Nanobody substitutions against chicken Thy-1

Target, Thy-1 membrane glycoprotein from Gallus gallus: QMIRDLSACLLGQSLRVDCRYENKTSNPLTYEFSLTRQQKHIIQSTISVSENVYRNRANVTMHKNLVCLYLHSFTTSDEGVYMCELKATNDYTGNQIKNITVIKDKLEKC

Starting nanobody (numbered sequentially, as is the target): QVQLVETGGGLVQPGGSLRLSCTASGFTARRYATTWYRQAPGKQRELVAVIYPNTDLTNYTDSVRGRFTISRDNTKNMVYLQMNSLKPEDTAVYYCNVPAYNSWGQGTQVTVSS

Structure prediction before any mutation:
Amino acid sequence: QMIRDLSACLLGQSLRVDCRYENKTSNPLTYEFSLTRQQKHIIQSTISVSENVYRNRANVTMHKNLVCLYLHSFTTSDEGVYMCELKATNDYTGNQIKNITVIKDKLEKC
Amino acid sequence: QVQLVETGGGLVQPGGSLRLSCTASGFTARRYATTWYRQAPGKQRELVAVIYPNTDLTNYTDSVRGRFTISRDNTKNMVYLQMNSLKPEDTAVYYCNVPAYNSWGQGTQVTVSS
């Protein structure tokens, strides 16, 4: 897998993070979204257990070349470095990771 | 309480079909990835199929592609695995899993044998 772009925008009261990727294999894809402020917090993942505080605030929608995170009720306390990690099952080329710094006042509307 | 229950396993002849069901309670299954795994005796669990959150997008390991279909019924909060053209190599305990909760069912046995 190859991450082509990681971007963020505001959709109403929610943060939307778009992780655009290119398929290199037909193997099942795993993903992980996390937020780092002082420490890493797992928001939604096919690999790791989501933190309870984010689990119910977050939704992920998987598309053919795009995986989207929606974090509802977004506030300045959720600012920080957002990371998207992708790996195809049985992919020997390793993980693809990109991050973006999210600051509420600098986000464009979706 | 978060719970997953697998049903639908059984004994079937080669070439036959079975439909496995994963019933979710305590959460909305559509919001999370649901994965079917299988484990044969003495082997590690292997991923069989995945259905991704909030969409009908699915994927499969190569050994079952074209034979197995994962699907979801959002009104019943259920995920299915339709298994066609079964082979003896498909014999295993099948588990459904929702990784976001680290939630696993107890498994359902599928035996493909003459």

All structures and outcomes here are computed predictions, plausible but not verified by measurement.

Problem. With the starting nanobody as the incumbent, what does N54G in CDR2 do?

Solution. Predicted binding is greatly improved, and the variant becomes the incumbent. Asn54 hydrogen-bonded to the backbone of target Val60, whereas glycine only grazes Val60 and Thr61. However, binder Pro53 gains a backbone hydrogen bond with target Met62, and binder Thr55 replaces Leu57 against target His63. Binder Tyr32 loses its packing with target Arg55. Glycine's flexibility probably lets CDR2 settle along the target strand.

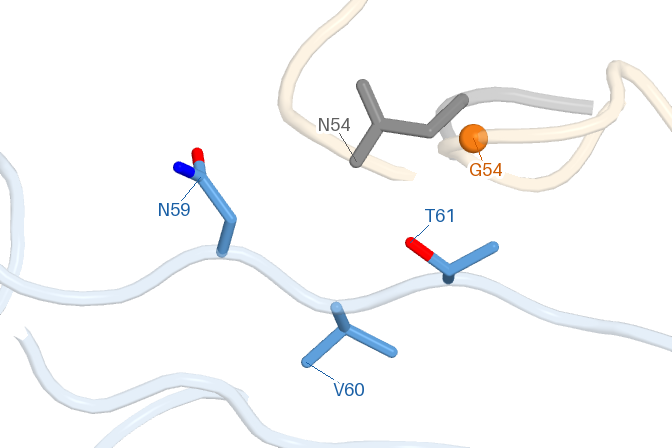
N54G near target Asn59, Val60 and Thr61, with the old side chain gray, the new one orange and target residues blue. Only one of the repeated predictions is pictured each time, with dashes for its possible hydrogen bonds; some don't hold up in repeat predictions, and the text doesn't count them.

Problem. How do R31G in CDR1 and P53W in CDR2 fare together?

Solution. Predicted binding is sharply reduced, so neither is kept. Arg31 hydrogen-bonded to target Asn59 and the backbone of Arg55, Asn56 and Ala58, while Pro53 lay against target Tyr31 and Val60. The variant cannot be placed reliably. Lost hydrogen bonds, tryptophan's bulk or both could be responsible.

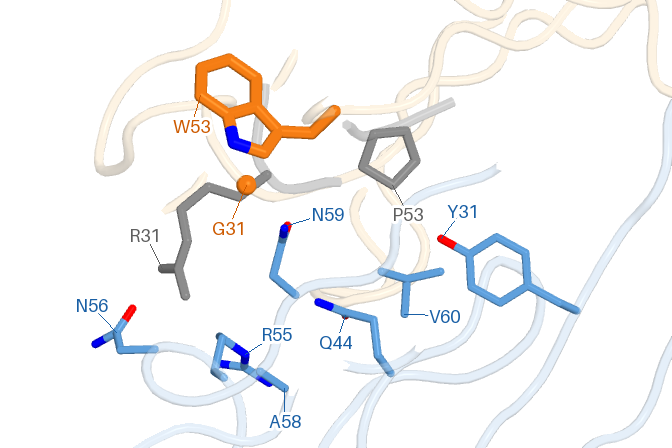
R31G and P53W near target Tyr31, Arg55, Asn59 and Val60.

Problem. What follows from pairing T55D in CDR2 with P99S in CDR3?

Solution. Predicted binding is improved, and both substitutions enter the incumbent. Like threonine, Asp55 bonds to the backbone of target Met62 and touches His63, but it adds a hydrogen bond to His63, a plausible partner for a carboxylate. Binder Leu57 also comes to rest against both residues. Where Pro99 simply lay against target Thr46 and Ile47, serine hydrogen-bonds to the backbone from Ser45 to Ile47. The credit cannot be assigned to either substitution alone.

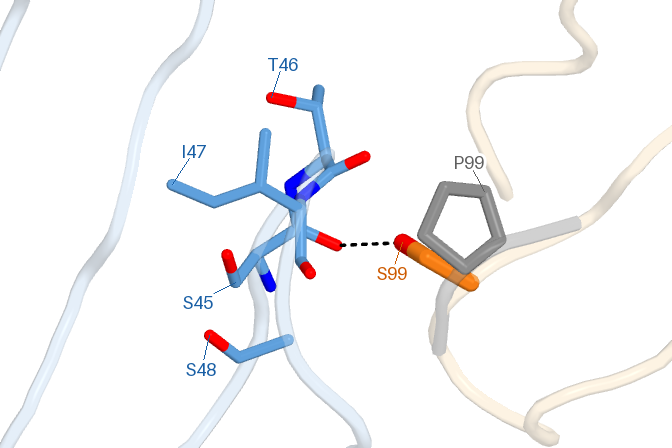
P99S beside target Ser45, Thr46, Ile47 and Ser48.

Problem. What is the effect of N102F in CDR3?

Solution. The variant is dropped, with predicted binding greatly reduced. Asn102 rested against target Val49. Phenylalanine might seem a natural partner for valine, but no dependable binding position emerges, perhaps because the ring is too large to sit beside this loop.

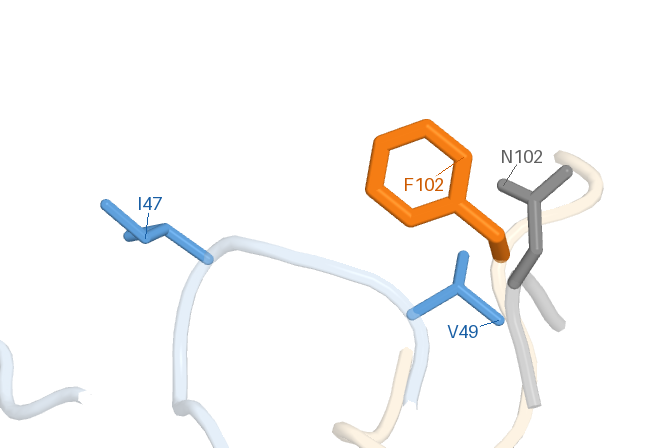
N102F overlaid on the earlier pose, near target Ile47 and Val49.

Problem. How does the incumbent respond to S99K in CDR3?

Solution. Predicted binding is strongly reduced, and serine stays. Its hydrogen bonds to the backbone of target Ser45, Thr46 and Ile47 give way to no lasting contact, and the nanobody shifts on the target. A long, charged side chain probably cannot fit where serine approached so closely.

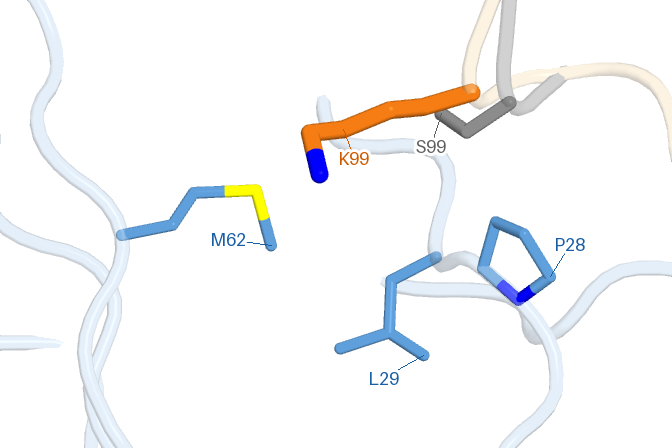
S99K with the old binder overlaid on the new pose, near target Pro28, Leu29 and Met62.

Problem. What happens with L57V in CDR2?

Solution. This conservative change greatly reduces predicted binding and is discarded. Leu57 nestled against target Met62 and His63, whereas the valine variant has no trustworthy placement. Valine is also hydrophobic, but it is shorter and branches next to the backbone, so it may fall short of these partners.

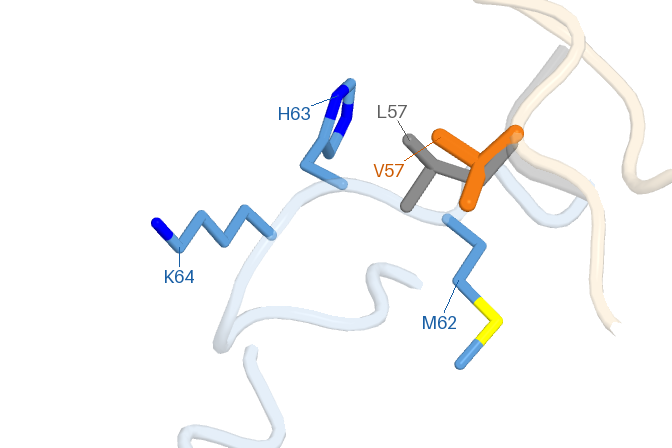
L57V overlaid on the earlier pose, near target Met62, His63 and Lys64.

Problem. What does N59D do in the binder's CDR2?

Solution. Predicted binding is much reduced, so the incumbent stands. Binder Asn59 hydrogen-bonded to the backbone of target Ser26 and Asn27 and touched Pro28. With aspartate, the complex becomes uncertain. The shapes are similar, but aspartate lacks the amide's hydrogen-bond donor, and its charge could be repelled by backbone carbonyls.

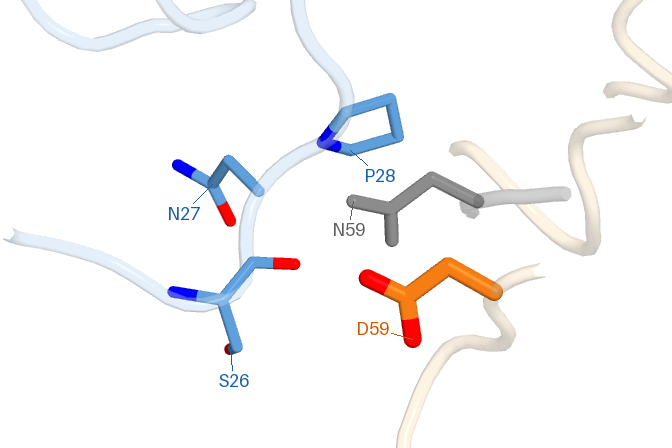
Binder N59D beside target Ser26, Asn27 and Pro28.

Problem. How does Y52V in CDR2 compare with the incumbent?

Solution. Predicted binding is reduced by a wide margin, and tyrosine is retained. Tyr52 lay against target Leu29, Tyr31 and Met62 and hydrogen-bonded to the Leu29 backbone. The variant finds no reliable pose. Valine presumably cannot replace either the ring's broad surface or its hydroxyl.

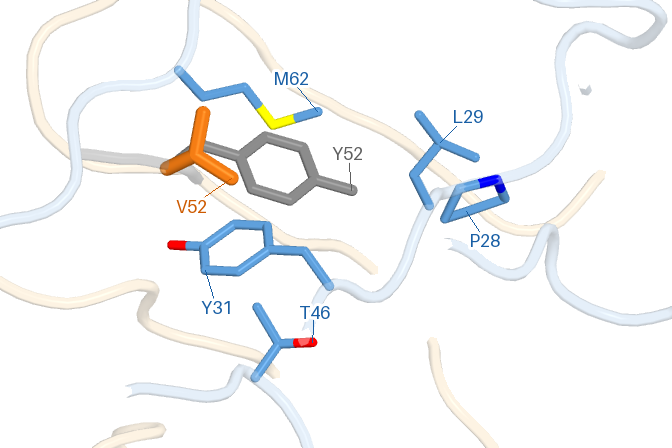
Y52V overlaid on the earlier pose, near target Leu29, Tyr31 and Met62.

Problem. What comes of Y32R in CDR1?

Solution. It severely reduces predicted binding and is set aside. Tyr32 leaned on target Gln44 and hydrogen-bonded to the backbone of Arg55, while the variant's position is unresolved. Arginine gives up the aromatic ring and may bring an unfavorable positive charge close to target Arg55.

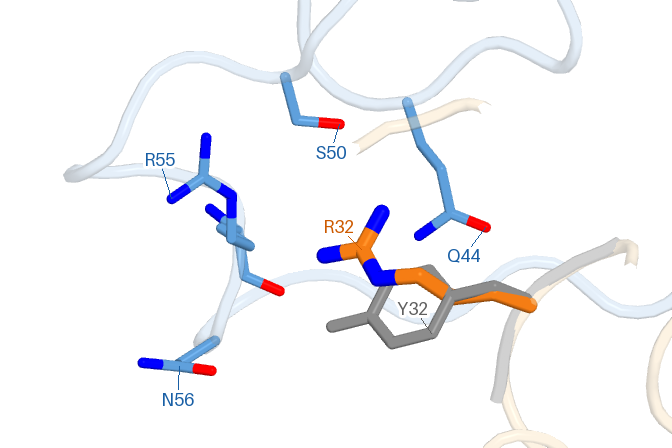
Y32R overlaid on the earlier pose, near target Gln44, Arg55 and Asn56.

Problem. What does S99V do in CDR3?

Solution. Predicted binding is essentially unchanged, and the incumbent keeps serine. Valine trades serine's hydrogen bonds to the target backbone for close contact with Thr46, Ile47 and Ser48. Considered alongside lysine, this suggests that being compact and uncharged matters more here than being polar.

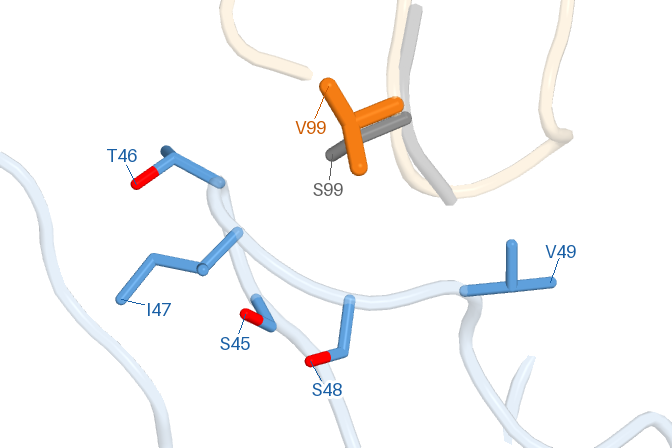
S99V beside target Thr46, Ile47 and Ser48.

Problem. What is the result of D55R in the binder's CDR2?

Solution. Predicted binding is heavily reduced, so aspartate remains. Asp55 hydrogen-bonded with target Met62 and His63, but arginine holds no consistent contact. The nanobody moves, and binder Tyr32 and Ser99 lose their hydrogen bonds to the backbone of target Arg55 and Ile47, respectively. Since threonine and aspartate both fit, arginine's length or positive charge is the likely obstacle.

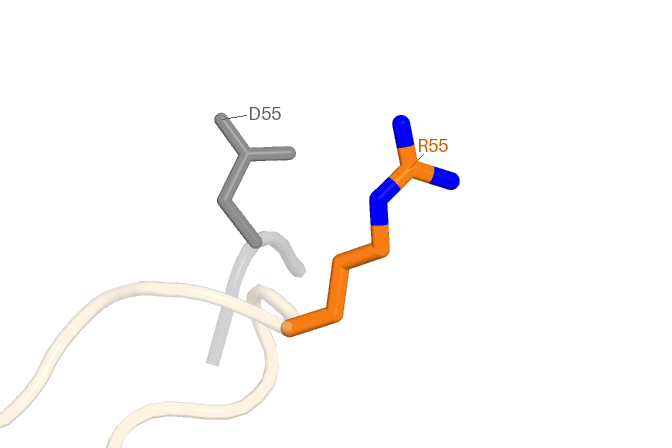
D55R with the old binder overlaid on the new pose, and no target residue near enough to draw.

Problem. What happens when G54N restores the original residue in CDR2?

Solution. The reversal greatly reduces predicted binding and is rejected. Gly54 only brushed target Thr61 and Met62, yet with asparagine the nanobody can no longer be placed with confidence. This supports the inference that glycine contributes through the loop shape or close approach it permits.

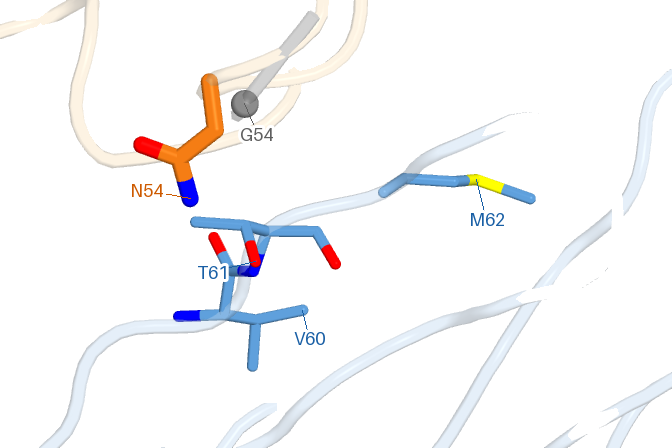
G54N overlaid on the earlier pose, near target Val60, Thr61 and Met62.

Problem. How does A33L in CDR1 fare?

Solution. Predicted binding is markedly reduced, and alanine stays. Ala33 made only glancing contact with target Tyr31 and Thr46, which could suggest a gap to fill. The leucine variant has no convincing pose, however, so the space may be too tight for it.

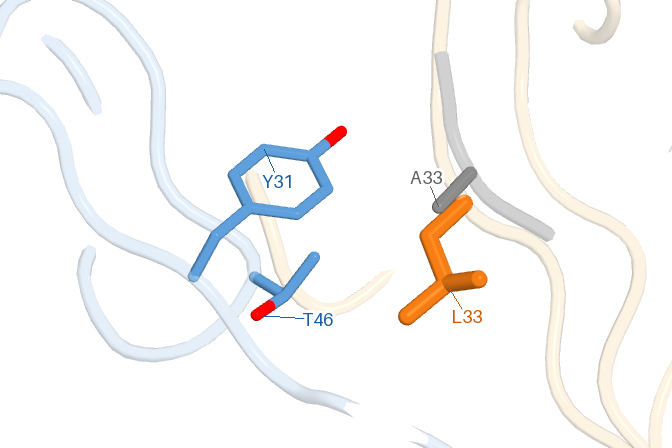
A33L near target Tyr31 and Thr46.

Problem. What is the effect of R31E in CDR1?

Solution. The charge reversal leaves predicted binding greatly reduced and is not adopted. Arg31 hydrogen-bonded to target Asn59 and the Ala58 backbone, and with glutamate the arrangement is uncertain. Glutamate is shorter and cannot donate side-chain hydrogen bonds. The earlier variant containing R31G also lacked this donor, although P53W complicates that comparison.

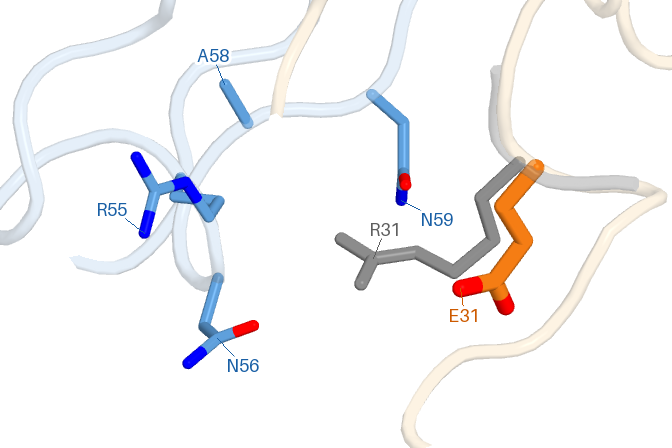
R31E overlaid on the earlier pose, near target Arg55, Asn56, Ala58 and Asn59.

Problem. What does P53L do on its own in CDR2?

Solution. Predicted binding is reduced, and proline is kept. Leucine preserves the backbone hydrogen bond with target Met62 but lies against Thr61 instead of Val60. Binder Arg31 and Tyr32 gain hydrogen bonds to target Asn56, while binder Ser99 gains contact with target Thr46 and loses its bond to Ile47. These exchanges do not clearly explain the decline, though proline's rigidity may help shape the loop.

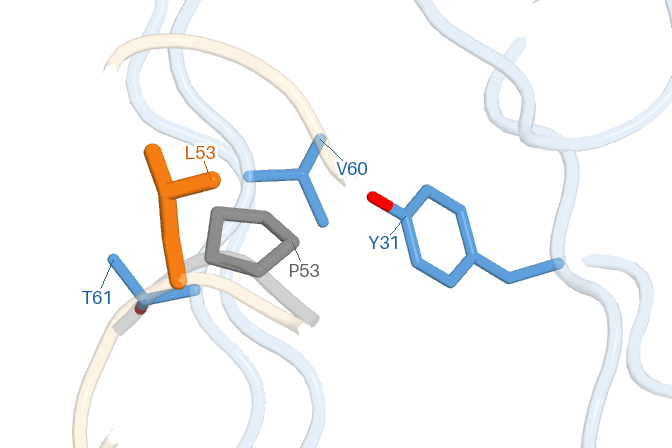
P53L near target Tyr31, Val60 and Thr61.

Problem. How does Y101W in CDR3 affect the design?

Solution. Predicted binding is steeply reduced, so the incumbent holds. Tyr101 lay against Arg55 in a target helix, a common pairing of aromatic ring and arginine. Tryptophan can pair this way too, but the variant yields no dependable complex. Its larger ring system may not fit.

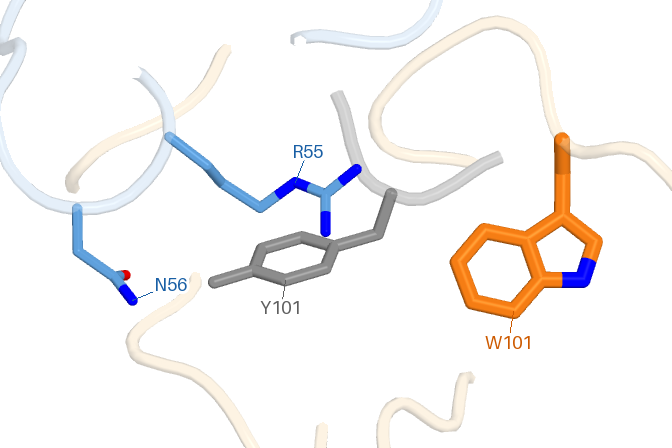
Y101W overlaid on the earlier pose, near target Arg55 and Asn56.

Problem. What follows from combining G54E in CDR2 with A100L in CDR3?

Solution. Together they greatly reduce predicted binding, and neither is carried forward. Gly54 skimmed target Thr61 and Met62, while the Ala100 backbone hydrogen-bonded with target Ser50 and Arg55. The variant's placement is unreliable. Given the asparagine results, losing glycine could be enough to explain this, so leucine's own effect remains unknown.

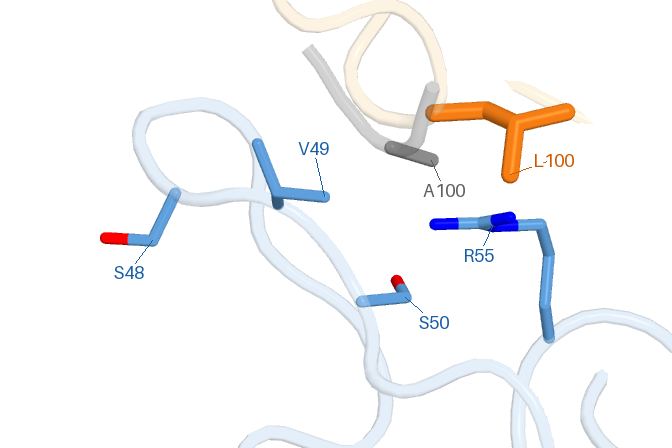
A100L overlaid on the earlier pose, near target Val49, Ser50 and Arg55.

Problem. What does A100V do in CDR3?

Solution. Predicted binding is improved, making this variant the incumbent. Valine preserves alanine's backbone hydrogen bonds with target Ser50 and Arg55 and adds packing against Gln44 and Arg55. Its extra methyl groups appear to fill available space without displacing the backbone.

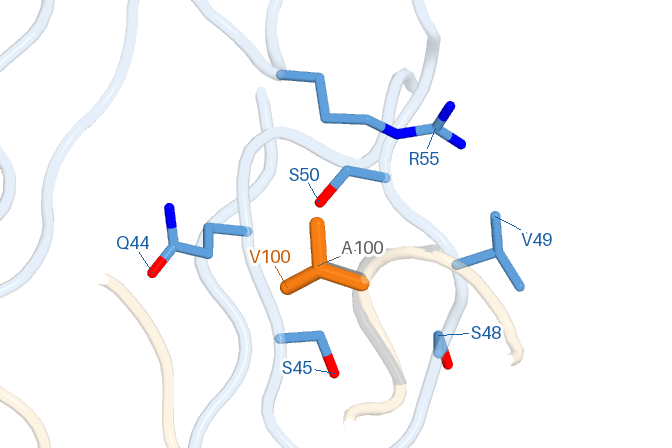
A100V near target Gln44, Ser50 and Arg55.

Problem. How does Y101I in CDR3 compare with the incumbent?

Solution. Predicted binding is greatly reduced, and tyrosine stays. Isoleucine still touches target Arg55, but binder Val100 loses its packing there, and binder Ser99 loses its hydrogen bonds to the backbone of target Ser45 and Ile47. With both isoleucine and tryptophan faring poorly, tyrosine's particular shape may be what positions CDR3.

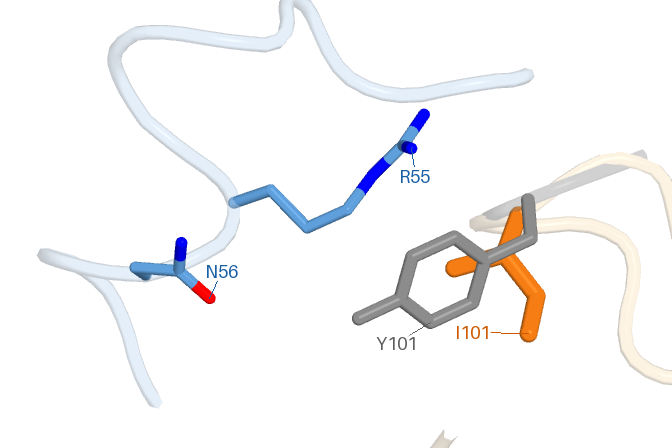
Y101I beside target Arg55 and Asn56.

The best design carries N54G, T55D, P99S and A100V. Its interface is modelled with confidence, and its predicted binding is greatly improved over the start.

Final sequence: QVQLVETGGGLVQPGGSLRLSCTASGFTARRYATTWYRQAPGKQRELVAVIYPGDDLTNYTDSVRGRFTISRDNTKNMVYLQMNSLKPEDTAVYYCNVSVYNSWGQGTQVTVSS

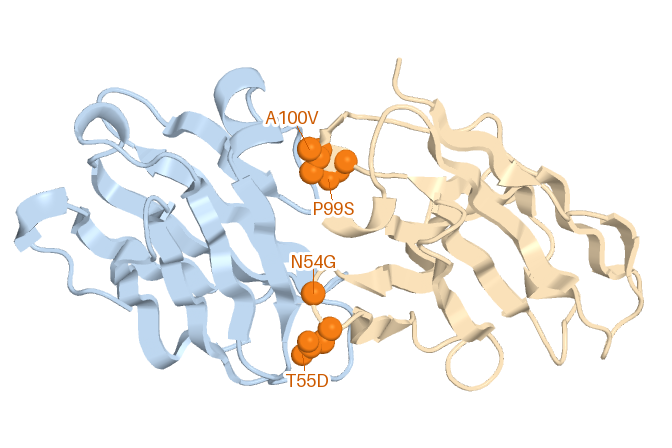
The final complex, with the target pale blue, the binder pale orange and side chains that differ from the start as orange spheres.

Along the target strand from Val60 to His63, the predictions favor a closely fitted CDR2, with proline at binder position 53, glycine at 54, a short polar residue such as aspartate at 55 and leucine at 57. Binder Tyr52 supplies a broad ring against target Leu29, Tyr31 and Met62. Hydrogen-bond donors are favored at binder Arg31, facing target Ala58 and Asn59, and at binder Asn59, facing the Ser26 loop. Framework residues Leu47 and Arg65 also meet that loop, but are untested.

Around target Gln44 to Ser50 and Arg55, the predictions favor compact serine or valine at binder position 99, valine at 100, and tyrosine at 32 and 101, with alanine retained at 33 and asparagine at 102. They disfavor extra bulk at binder positions 33, 54, 101 and 102, smaller side chains at 52, 57 and 101, positive charge at 32, 55 and 99, and negative charge at 31 and 59. Overall, they favor side chains that fit closely while preserving hydrogen bonds to the target's backbone.